This target is a Piwi domain-containing protein from the tunicate Oikopleura dioica, and the chain used may be only one domain of it. Piwi proteins belong to the Argonaute family, which uses small RNAs as guides to silence genes. The binder was a 70-residue minibinder.

Target sequence: MNSFELFSRPTMVAGLHFDPESNHRKINAAFSWDSRARKYLTGHRKVESGRNVVKELFKEGIERCSKRASNGAMPERIIIFCFLTAGAQDEENIFNSKYLKSAICGIYEAYNPKLTIIAVRKSNMGFTPPCEQANSTLQFYICPEHINARPFHCDVQLDESNIDEESLQLLCVLLSDQNNLFA

Starting binder sequence: MIIFSSLSKDNFKEVKKFVKDNKDVKKHLKQLKSLLDTPDIELRFKKGDKYNVLIITINGRKYTIFIPKR

In silico complex, binder last:
């Protein structure tokens, strides 16, 4: 699927990260509500035992964004960026493709949006070998050369929409350039 | 891994040739720019030994993408 076809259907872009000032006790989320993924609603939840906070965040995000969308439609595709910090095992237990898929598809009966899940980590300034995963479909680094910032390592963990590799790479750069989702 | 530390004018020649030889990539970038309303996108691509290198310039902001070969 090329980028033109991707946005021809209701598509949401979401970002997830643990609040760095909460010692991994709060998850922050952003959800796009416009057709060009430029306008976002934010939400957060404290992580508590026995609660599916990802399900709660996405249910709220989808409902709020559908109210703002011109046609009220729920997204048919969700592109999820999981922003991870090094060495945080709790992040990887929650921000994994199986857990996210189960949580989102459990929000409503018969609601099964196609997911694309991309793990994003800031890299050190020096050389770092790519992390190879057995189920990873695509990995790449984005280096913003116009500023002195650490590169982003992107790892596509799930892609049910079968987006072209070039389209994923271009989408990540364009989203990182146009909004604060990657900040 | 080979990291291209300078994506200079010499690399630009290689990317221009690749874009010329790969019309689908150029068409795809035009479609994405139109859809996302992003002005002034330049695409540059260079093949390397361990990495392919894609350079995207958006309104003078340069992004270099390092893509491991499979």
């Amino acid at each position: 699927m090329n980028s033109f076809e991707l946005f021809s259907r209701p598509t949401m872009v979401a970002g997830l990260h643990f609040d760095p000032e909460s010692n991994h006790r709060k998850i922050n989320a952003a959800f796009s509500w416009d057709s060009r993924a430029r306008k976002y609603l934010t939400g957060h939840r404290k992580v508590e035992s026995g609660r599916n906070v990802v399900k709660e965040l996405f249910k709220e995000g989808i409902e709020r964004c559908s109210k703002r969308a011109s046609n009220g439609a729920m997204p048919e595709r969700i592109i999820i960026f999981c922003f991870l910090t090094a060495g945080a095992q709790d992040e990887e237990n929650i921000f994994n493709s199986k857990y996210l898929k189960s949580a989102i598809c459990g929000i409503y009966e018969a609601y099964n949006p196609k997911l694309t899940i991309i793990a994003v980590r800031k890299s050190n300034m020096g050389f770092t070998p790519p992390c190879e995963q057995a189920n990873s479909t695509l990995q790449f680094y984005i280096c913003p050369e116009h500023i002195n910032a650490r590169p982003f390592h992107c790892d596509v963990q799930l892609d049910e929409s079968n987006i072209d590799e070039e389209s994923l790479q271009l989408l990540c750069v364009l989203l990182s350039d146009q909004n604060n989702l990657f900040a | 891994m080979i990291i291209f530390s300078s994506l200079s004018k010499d690399n630009f020649k290689e990317v221009k040739k690749f874009v010329k030889d790969n019309k689908d990539v150029k068409k795809h970038l035009k479609q994405l720019k139109s859809l996302l309303d992003t002005p002034d996108i330049e695409l540059r691509f260079k093949k390397g030994d361990k990495y392919n290198v894609l350079i995207i310039t958006i309104n003078g902001r340069k992004y270099t993408i390092f893509i491991p070969k499979r």

The site on the target combined a greasy surface with charged edges. Its core was a helix running from Glu165 to Gln178, where Leu170, Leu171, Val173, Leu174 and Leu175 offered hydrophobic side chains. Phe4 and Phe7, from a short helix near the start of the chain, added aromatic surface. Beside them lay a strand, Tyr141 to Pro144, and a loop carrying Arg36 and Arg38. Asp164, Glu165, Glu166 and Asp177 made parts of the site acidic.

All structures and outcomes here are computed, not measured: a change in binding means that a structure prediction model judged a variant's interface more or less favorably. Whether any of these designs really binds is unknown. Each variant was built on the incumbent, the best design up to that point.

## L35H/L36F

Both mutations sat at the end of the binder's first helix. The starting design had no reliable predicted placement on the target, so the contacts of the original Leu35 and Leu36 were unknown.

The L35H/L36F change was predicted to help binding, and the variant became the incumbent. Binder His35 rested against target Phe7 and Ser35, with its side chain hydrogen-bonded to the backbone of Ser35 and its own backbone bonded to Arg36. Binder Phe36 lay among Phe7, Arg36, Leu171, Leu174, Leu175 and Gln178. A broad aromatic ring probably suited that greasy patch, though the two mutations were not separated.

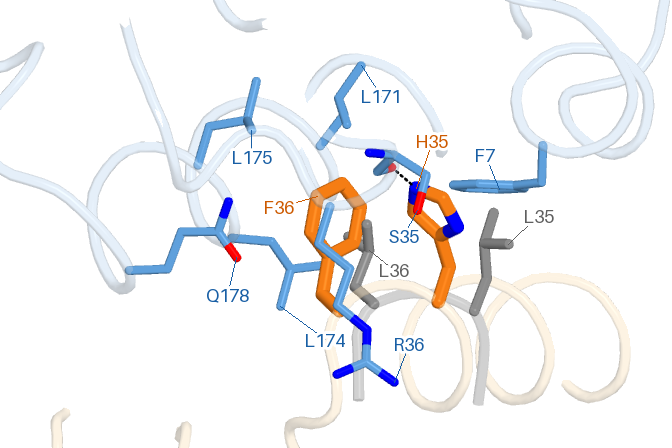
L35H/L36F with target residues Phe7, Ser35, Arg36, Leu171, Leu174, Leu175 and Gln178; old side chains are gray, new ones orange and the target's residues blue. In every panel, a dashed line is a polar contact in that particular model; the discussion ignores those that don't recur across predictions.

## T64Y/R70Q

Thr64, in the binder's third strand, paired backbone to backbone with target Cys143 and also hydrogen-bonded to Glu145. Arg70, at the chain's end, formed a salt bridge with target Glu165.

Engineered into the incumbent, the T64Y/R70Q mutations were predicted to loosen binding, so neither was kept. The model gave no trustworthy placement for the variant, leaving its new contacts unknown. Uncharged glutamine could not have replaced the arginine's salt bridge, which may have been part of the cost.

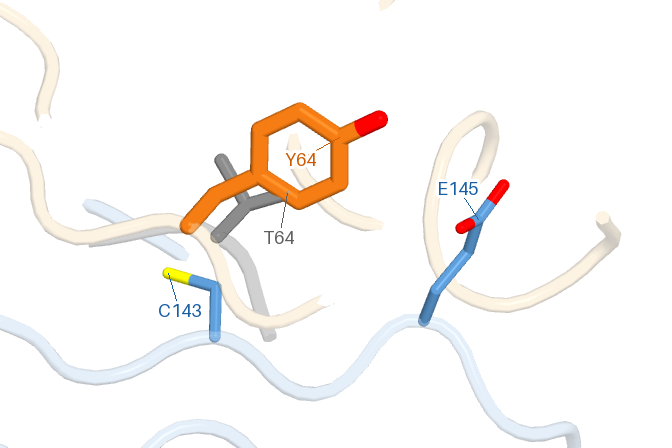
T64Y beside target residues Cys143 and Glu145.

## L29I/Y51I

Leu29, on the binder's helix, rested against target Leu170. Tyr51, in the second strand, covered target Met125 and Tyr141.

Against the incumbent, L29I/Y51I likely lost on binding, and the incumbent stayed. No dependable complex was predicted, so nothing can be said of new contacts. Isoleucine is greasy like leucine, but at position 51 it gave up an aromatic ring, a possible reason for the loss.

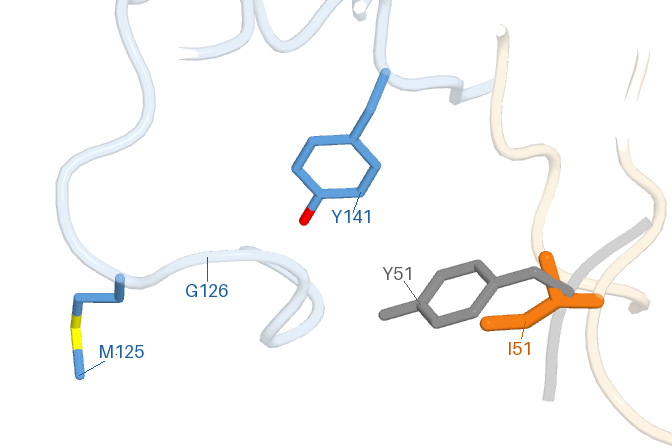
Y51I beside target residues Met125, Gly126 and Tyr141.

## Q31N/S34V

Both positions were on the binder's helix. Gln31 lay against target Phe4, while Ser34 only brushed Arg36.

The Q31N/S34V change was predicted to hurt binding, and it was not carried forward. The variant's position on the target was too uncertain to read. Asparagine is shorter than glutamine and may have reached Phe4 less well; the slight contact at Ser34 offered little explanation.

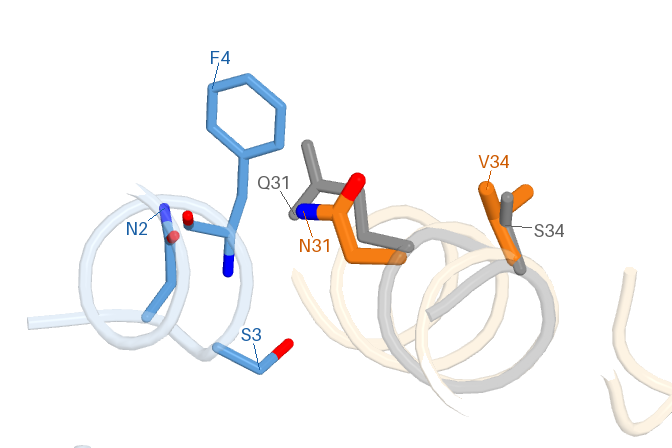
Q31N and S34V near target residues Asn2, Ser3 and Phe4.

## F36T/D37S

Phe36 filled the patch formed by target Phe7, Arg36, Leu171, Leu174, Leu175 and Gln178, and its backbone hydrogen-bonded to Arg38. Asp37, in the loop after the helix, lightly touched Arg36 and Arg38.

Engineered into the incumbent, the F36T/D37S mutations were predicted to loosen binding, so Phe36 and Asp37 remained. The model did not settle on a pose for the variant. Threonine is too small to cover what phenylalanine covered, and serine lacks the negative charge that faced two arginines; either loss could have contributed.

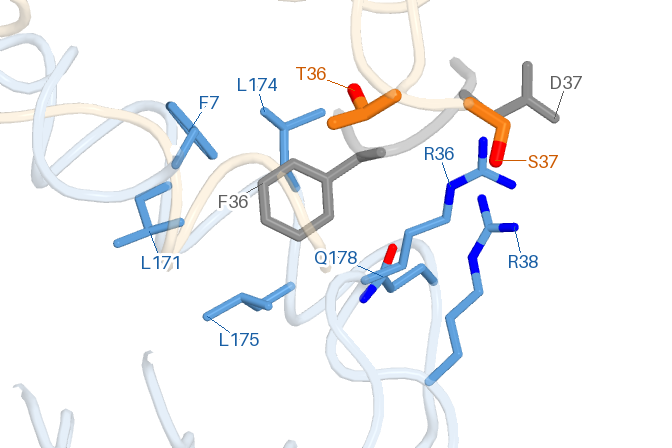
F36T and D37S, laid onto the earlier design's pose, with target residues Phe7, Arg36, Arg38, Leu171, Leu174, Leu175 and Gln178.

## I58Y/F66L

Ile58, in the second strand, sat against target Val173, Leu174 and Asp177. Phe66, in the third, touched Met125, Tyr141 and Cys143 and paired backbone to backbone with Tyr141.

Against the incumbent, I58Y/F66L likely lost on binding, and both original residues were retained. The predicted complex was again too unsure to show new contacts. Tyrosine may have been too bulky at position 58, while leucine removed a ring at 66; the pair does not show which mattered.

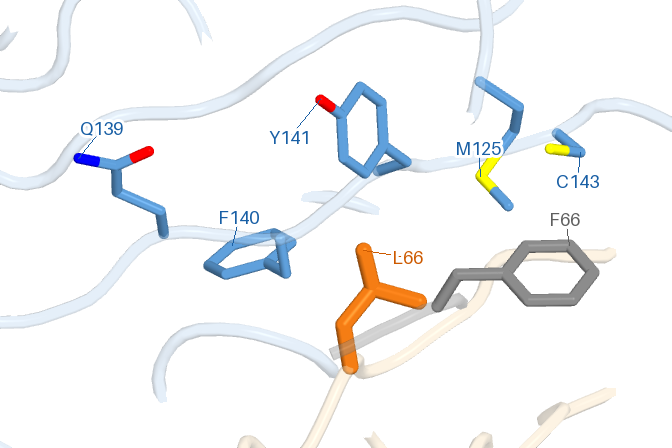
F66L, laid onto the earlier design's pose, with target residues Met125, Gln139, Phe140, Tyr141 and Cys143.

## H35L/I65L

His35 touched target Phe7 and Ser35, with hydrogen bonds to Ser35 and Arg36. Ile65, in the third strand, lay against Phe140, Gln169 and Val173.

The H35L/I65L change was predicted to be neutral for binding, and the incumbent was left as it was. Leu35 kept Phe7 and the backbone bond to Arg36 but lost Ser35. Leu65 kept its three neighbors and added Ile142. Elsewhere, binder Asn22 and Thr38 gained contacts while Leu32, Phe36 and Ile58 each lost one. These exchanges may have roughly balanced.

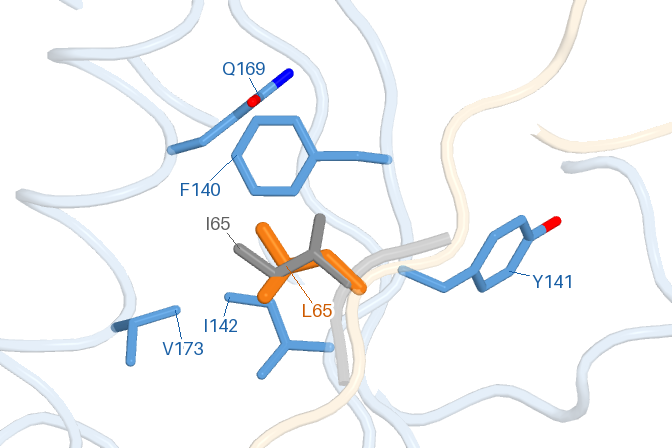
I65L among target residues Phe140, Tyr141, Ile142, Gln169 and Val173.

## L29N/I56L

Leu29 touched target Leu170 from the helix. Ile56, in the second strand, rested against Leu170 and Val173, so both mutations fell near the same greasy spot.

Engineered into the incumbent, the L29N/I56L mutations were predicted to loosen binding greatly, and neither was adopted. With no reliable pose, the new contacts were unknown. Polar asparagine was probably a poor match for Leu170, although the part played by I56L cannot be separated.

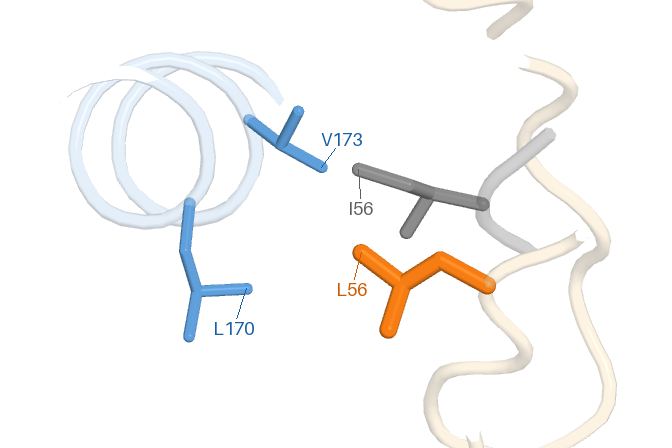
I56L beside target residues Leu170 and Val173.

## I41V/I56K

Ile41, in the first strand, made only marginal contact with target Leu174. Ile56 was still the residue covering Leu170 and Val173.

Against the incumbent, I41V/I56K likely lost on binding by a wide margin, so both isoleucines stayed. The model could not place this variant with confidence. A charged lysine facing Leu170 and Val173 would have been poorly matched, a plausible contributor to the loss.

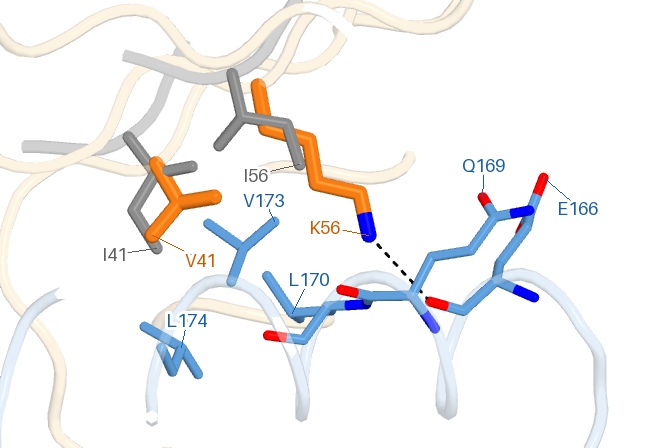
I41V and I56K near target residues Glu166, Gln169, Leu170, Val173 and Leu174.

## L32D/Y51E

Leu32, on the binder's helix, nestled among target Phe7, Leu170 and Leu174. Tyr51 covered Met125 and Tyr141.

The L32D/Y51E change was predicted to hurt binding severely, and it was dropped. No clear arrangement of the complex emerged. Both mutations put a negative charge where an uncharged side chain had met largely hydrophobic surface, which probably counted against them.

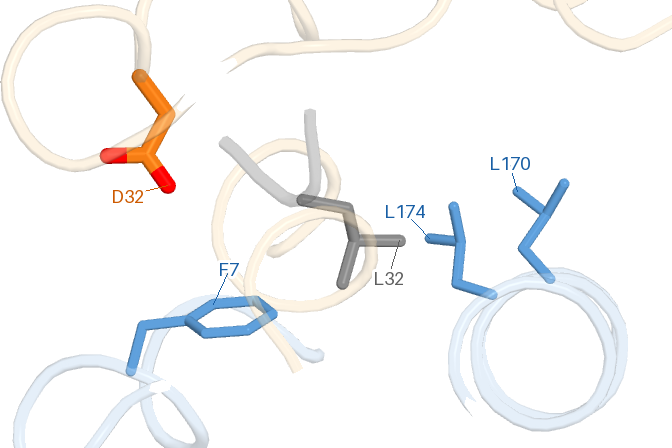
L32D, laid onto the earlier design's pose, with target residues Phe7, Leu170 and Leu174.

## F36Q/T64W

Phe36 held the same broad patch around Phe7, Leu171, Leu174 and Leu175. Thr64 kept its backbone pairing with target Cys143 and its hydrogen bond to Glu145.

Engineered into the incumbent, the F36Q/T64W mutations were predicted to loosen binding sharply, and they were not kept. The variant's contacts could not be determined. Glutamine is polar and has no ring, so it likely suited the patch poorly; how much the large tryptophan added is unclear.

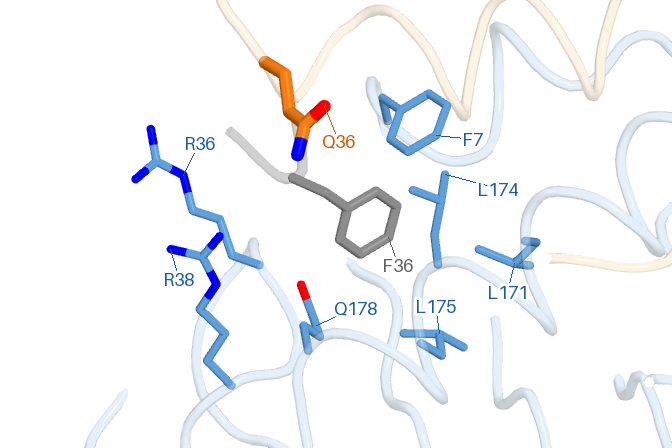
F36Q, laid onto the earlier design's pose, with target residues Phe7, Arg36, Arg38, Leu171, Leu174, Leu175 and Gln178.

## F12G/D24R/H28K/T38I

Phe12 and Asp24, both on the binder's helix, had no steady contact with the target. His28, on the same helix, touched and hydrogen-bonded to target Ser167. Thr38, in the following loop, lay against Leu174.

Against the incumbent, F12G/D24R/H28K/T38I likely won on binding, and all four mutations were carried forward. Arg24 formed a salt bridge with target Glu166, and Lys28 formed salt bridges with Asp164 and Glu166. Ile38 kept Leu174 and added Gln178, while Gly12 touched nothing. Leu32, His35 and Phe36 each gave up one contact. Positive charge facing the acidic stretch was a likely benefit, but the four were not tested apart.

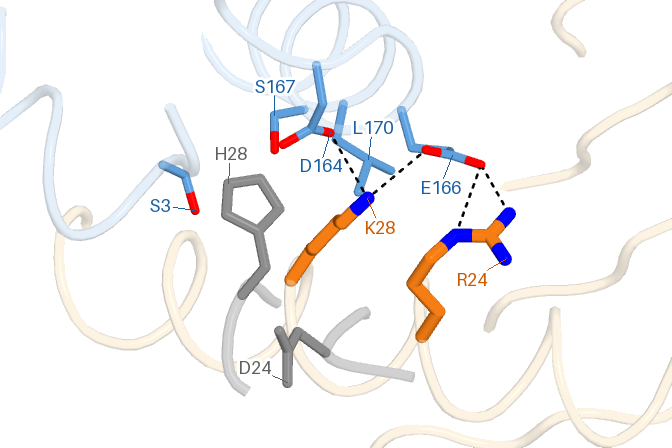
D24R and H28K with target residues Ser3, Asp164, Glu166, Ser167 and Leu170.

## I65P/P68K

Ile65 rested against target Phe140, Gln169 and Val173. Pro68, near the end of the third strand, just grazed Gln139 and Phe140.

The I65P/P68K change was predicted to hurt binding badly, and the incumbent was unchanged. The model offered no firm pose. Proline commonly disrupts strands, so it may have disturbed the binder's edge here, though P68K came with it.

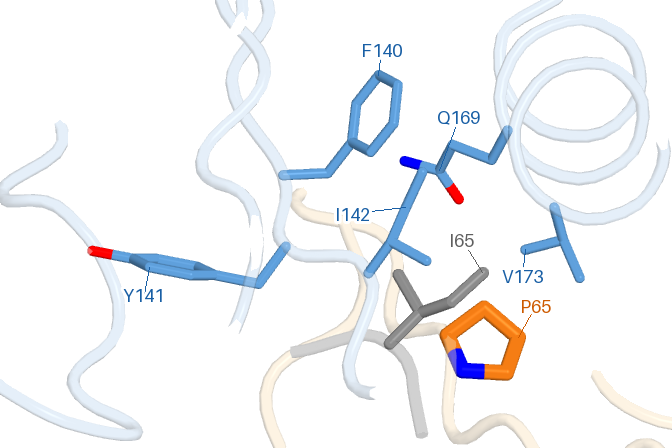
I65P among target residues Phe140, Tyr141, Ile142, Gln169 and Val173.

## V25I/F66Y

Val25, on the helix, touched target Glu166. Phe66 lay against Met125 and Cys143 and paired backbone to backbone with Tyr141.

Engineered into the incumbent, the V25I/F66Y mutations were predicted to tighten binding greatly, and both were carried forward. Ile25 kept Glu166 and added Leu170, as its larger greasy side chain might allow. Tyr66 moved to Phe127, with its backbone hydrogen-bonded to Gln169. Leu29, Ile65 and Ile67 gained contacts, while Ile56, Arg61 and Lys62 lost some. The contacts do not explain the size of the gain or divide it between the two mutations.

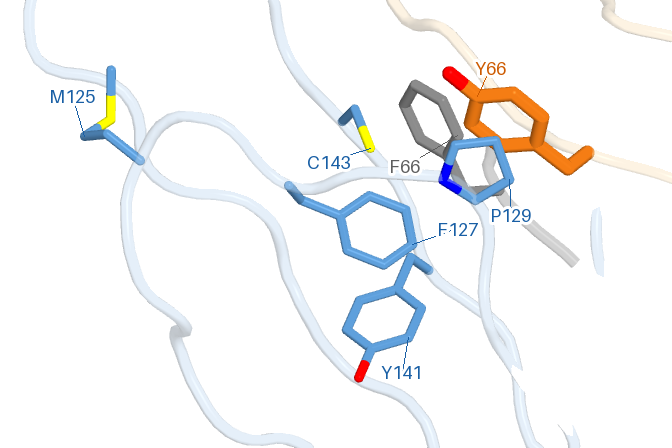
F66Y with target residues Met125, Phe127, Pro129, Tyr141 and Cys143.

## H35M/I58Y/T64I/Y66W

His35 still touched target Phe7 and bonded to Ser35 and Arg36. Ile58 now met only Asp177. Thr64 hydrogen-bonded to Cys143 and Glu145, and Tyr66 lay against Phe127 with a backbone bond to Gln169.

Against the incumbent, H35M/I58Y/T64I/Y66W likely lost on binding by a large margin, and none was kept. No dependable pose was available. Methionine and isoleucine could not supply the side-chain hydrogen bonds made by His35 and Thr64, one possible reason among four simultaneous mutations.

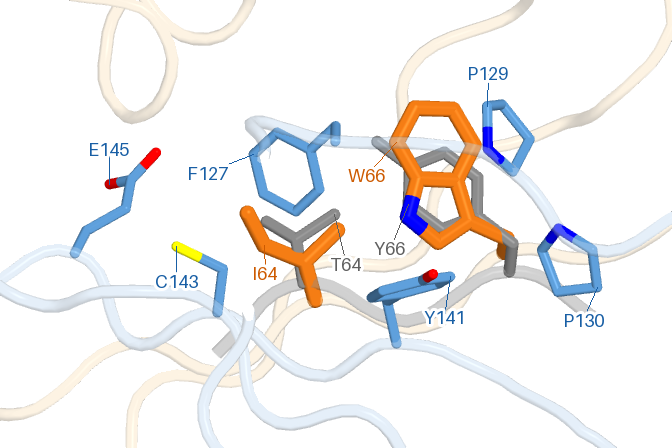
T64I and Y66W near target residues Phe127, Pro129, Pro130, Tyr141, Cys143 and Glu145.

## Y51F/Y63T

Tyr51 by now only skimmed target Pro130. Tyr63, in the third strand, rested against Pro144, Val173 and Asp177 and hydrogen-bonded to Asp177.

The Y51F/Y63T change was predicted to hurt binding markedly, so both tyrosines stayed. This variant did have a readable pose: Phe51 touched Tyr141, while Thr63 kept Pro144 and Val173 but lost Asp177 altogether. Arg61, Ile65 and Tyr66 gained contacts; Leu29, Leu32 and Phe36 lost some on the target's long helix. Threonine's smaller size probably cost the Asp177 contact.

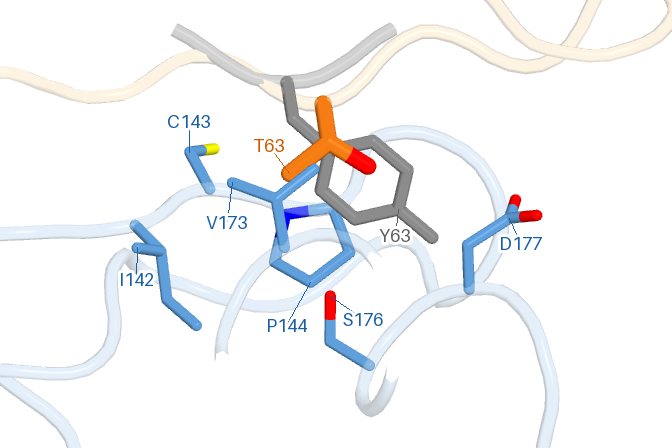
Y63T with target residues Ile142, Cys143, Pro144, Val173, Ser176 and Asp177.

## R24E/I67R

Arg24 held its salt bridge with target Glu166. Ile67, in the third strand, also lay against Glu166.

Engineered into the incumbent, the R24E/I67R mutations were predicted to loosen binding substantially, and neither was adopted. Glu24 made no steady contact. Arg67 touched Leu138 and formed salt bridges with Glu165 and Glu166, yet these did not make up the difference. Leu29, Asp37 and Ile65 lost contacts, while Lys28, Ile56 and Ile58 gained some. Negative charge at position 24 was probably unwelcome near Glu166.

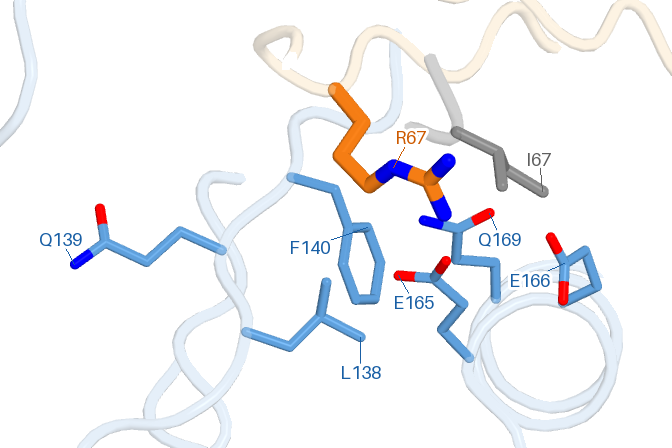
I67R, with the old binder laid onto the new pose, and target residues Leu138, Gln139, Phe140, Glu165, Glu166 and Gln169.

## The best design

The overall best was the V25I/F66Y variant, which also carried L35H, L36F, F12G, D24R, H28K and T38I. It was predicted to bind far better than the start, with a confidently modelled interface.

Final binder sequence: MIIFSSLSKDNGKEVKKFVKDNKRIKKKLKQLKSHFDIPDIELRFKKGDKYNVLIITINGRKYTIYIPKR

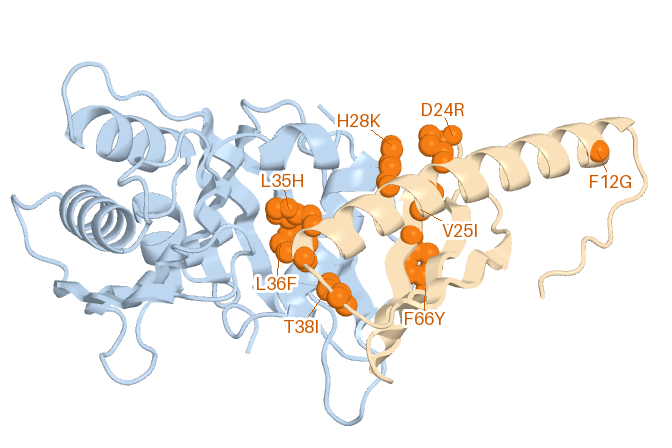
The whole final complex, with the target pale blue, the binder pale orange and side chains that differ from the start shown as orange spheres.

## What this target wants from a binder

The predictions favor a binder helix with a greasy face against the target's Leu170 to Leu175 stretch and Phe7. Leu29, Leu32 and Phe36 carried that face. Polar or charged replacements there always fell in losing variants, and even L29I did, though always with a second mutation. Phenylalanine at 36 is the best supported choice. Position 35 looked more forgiving: histidine was in the best design, and leucine appeared in a tie.

Toward Asp164 and Glu166, the predictions favor positive charge at positions 24 and 28. Extra positive charge is not automatically useful, since I67R came with a large predicted loss despite new salt bridges.

On the strands, the predictions favor greasy side chains at 56, 58 and 65, where lysine, tyrosine and proline respectively appeared in losing variants; leucine at 65 was tolerated in the tie. Tyrosine suited 63, where it reached Asp177, and 66, where leucine and tryptophan fared worse in combination. Threonine is the safer choice at 64, since every larger replacement tried there was in a losing variant. Most of these mutations were tested together, so the individual preferences remain tentative.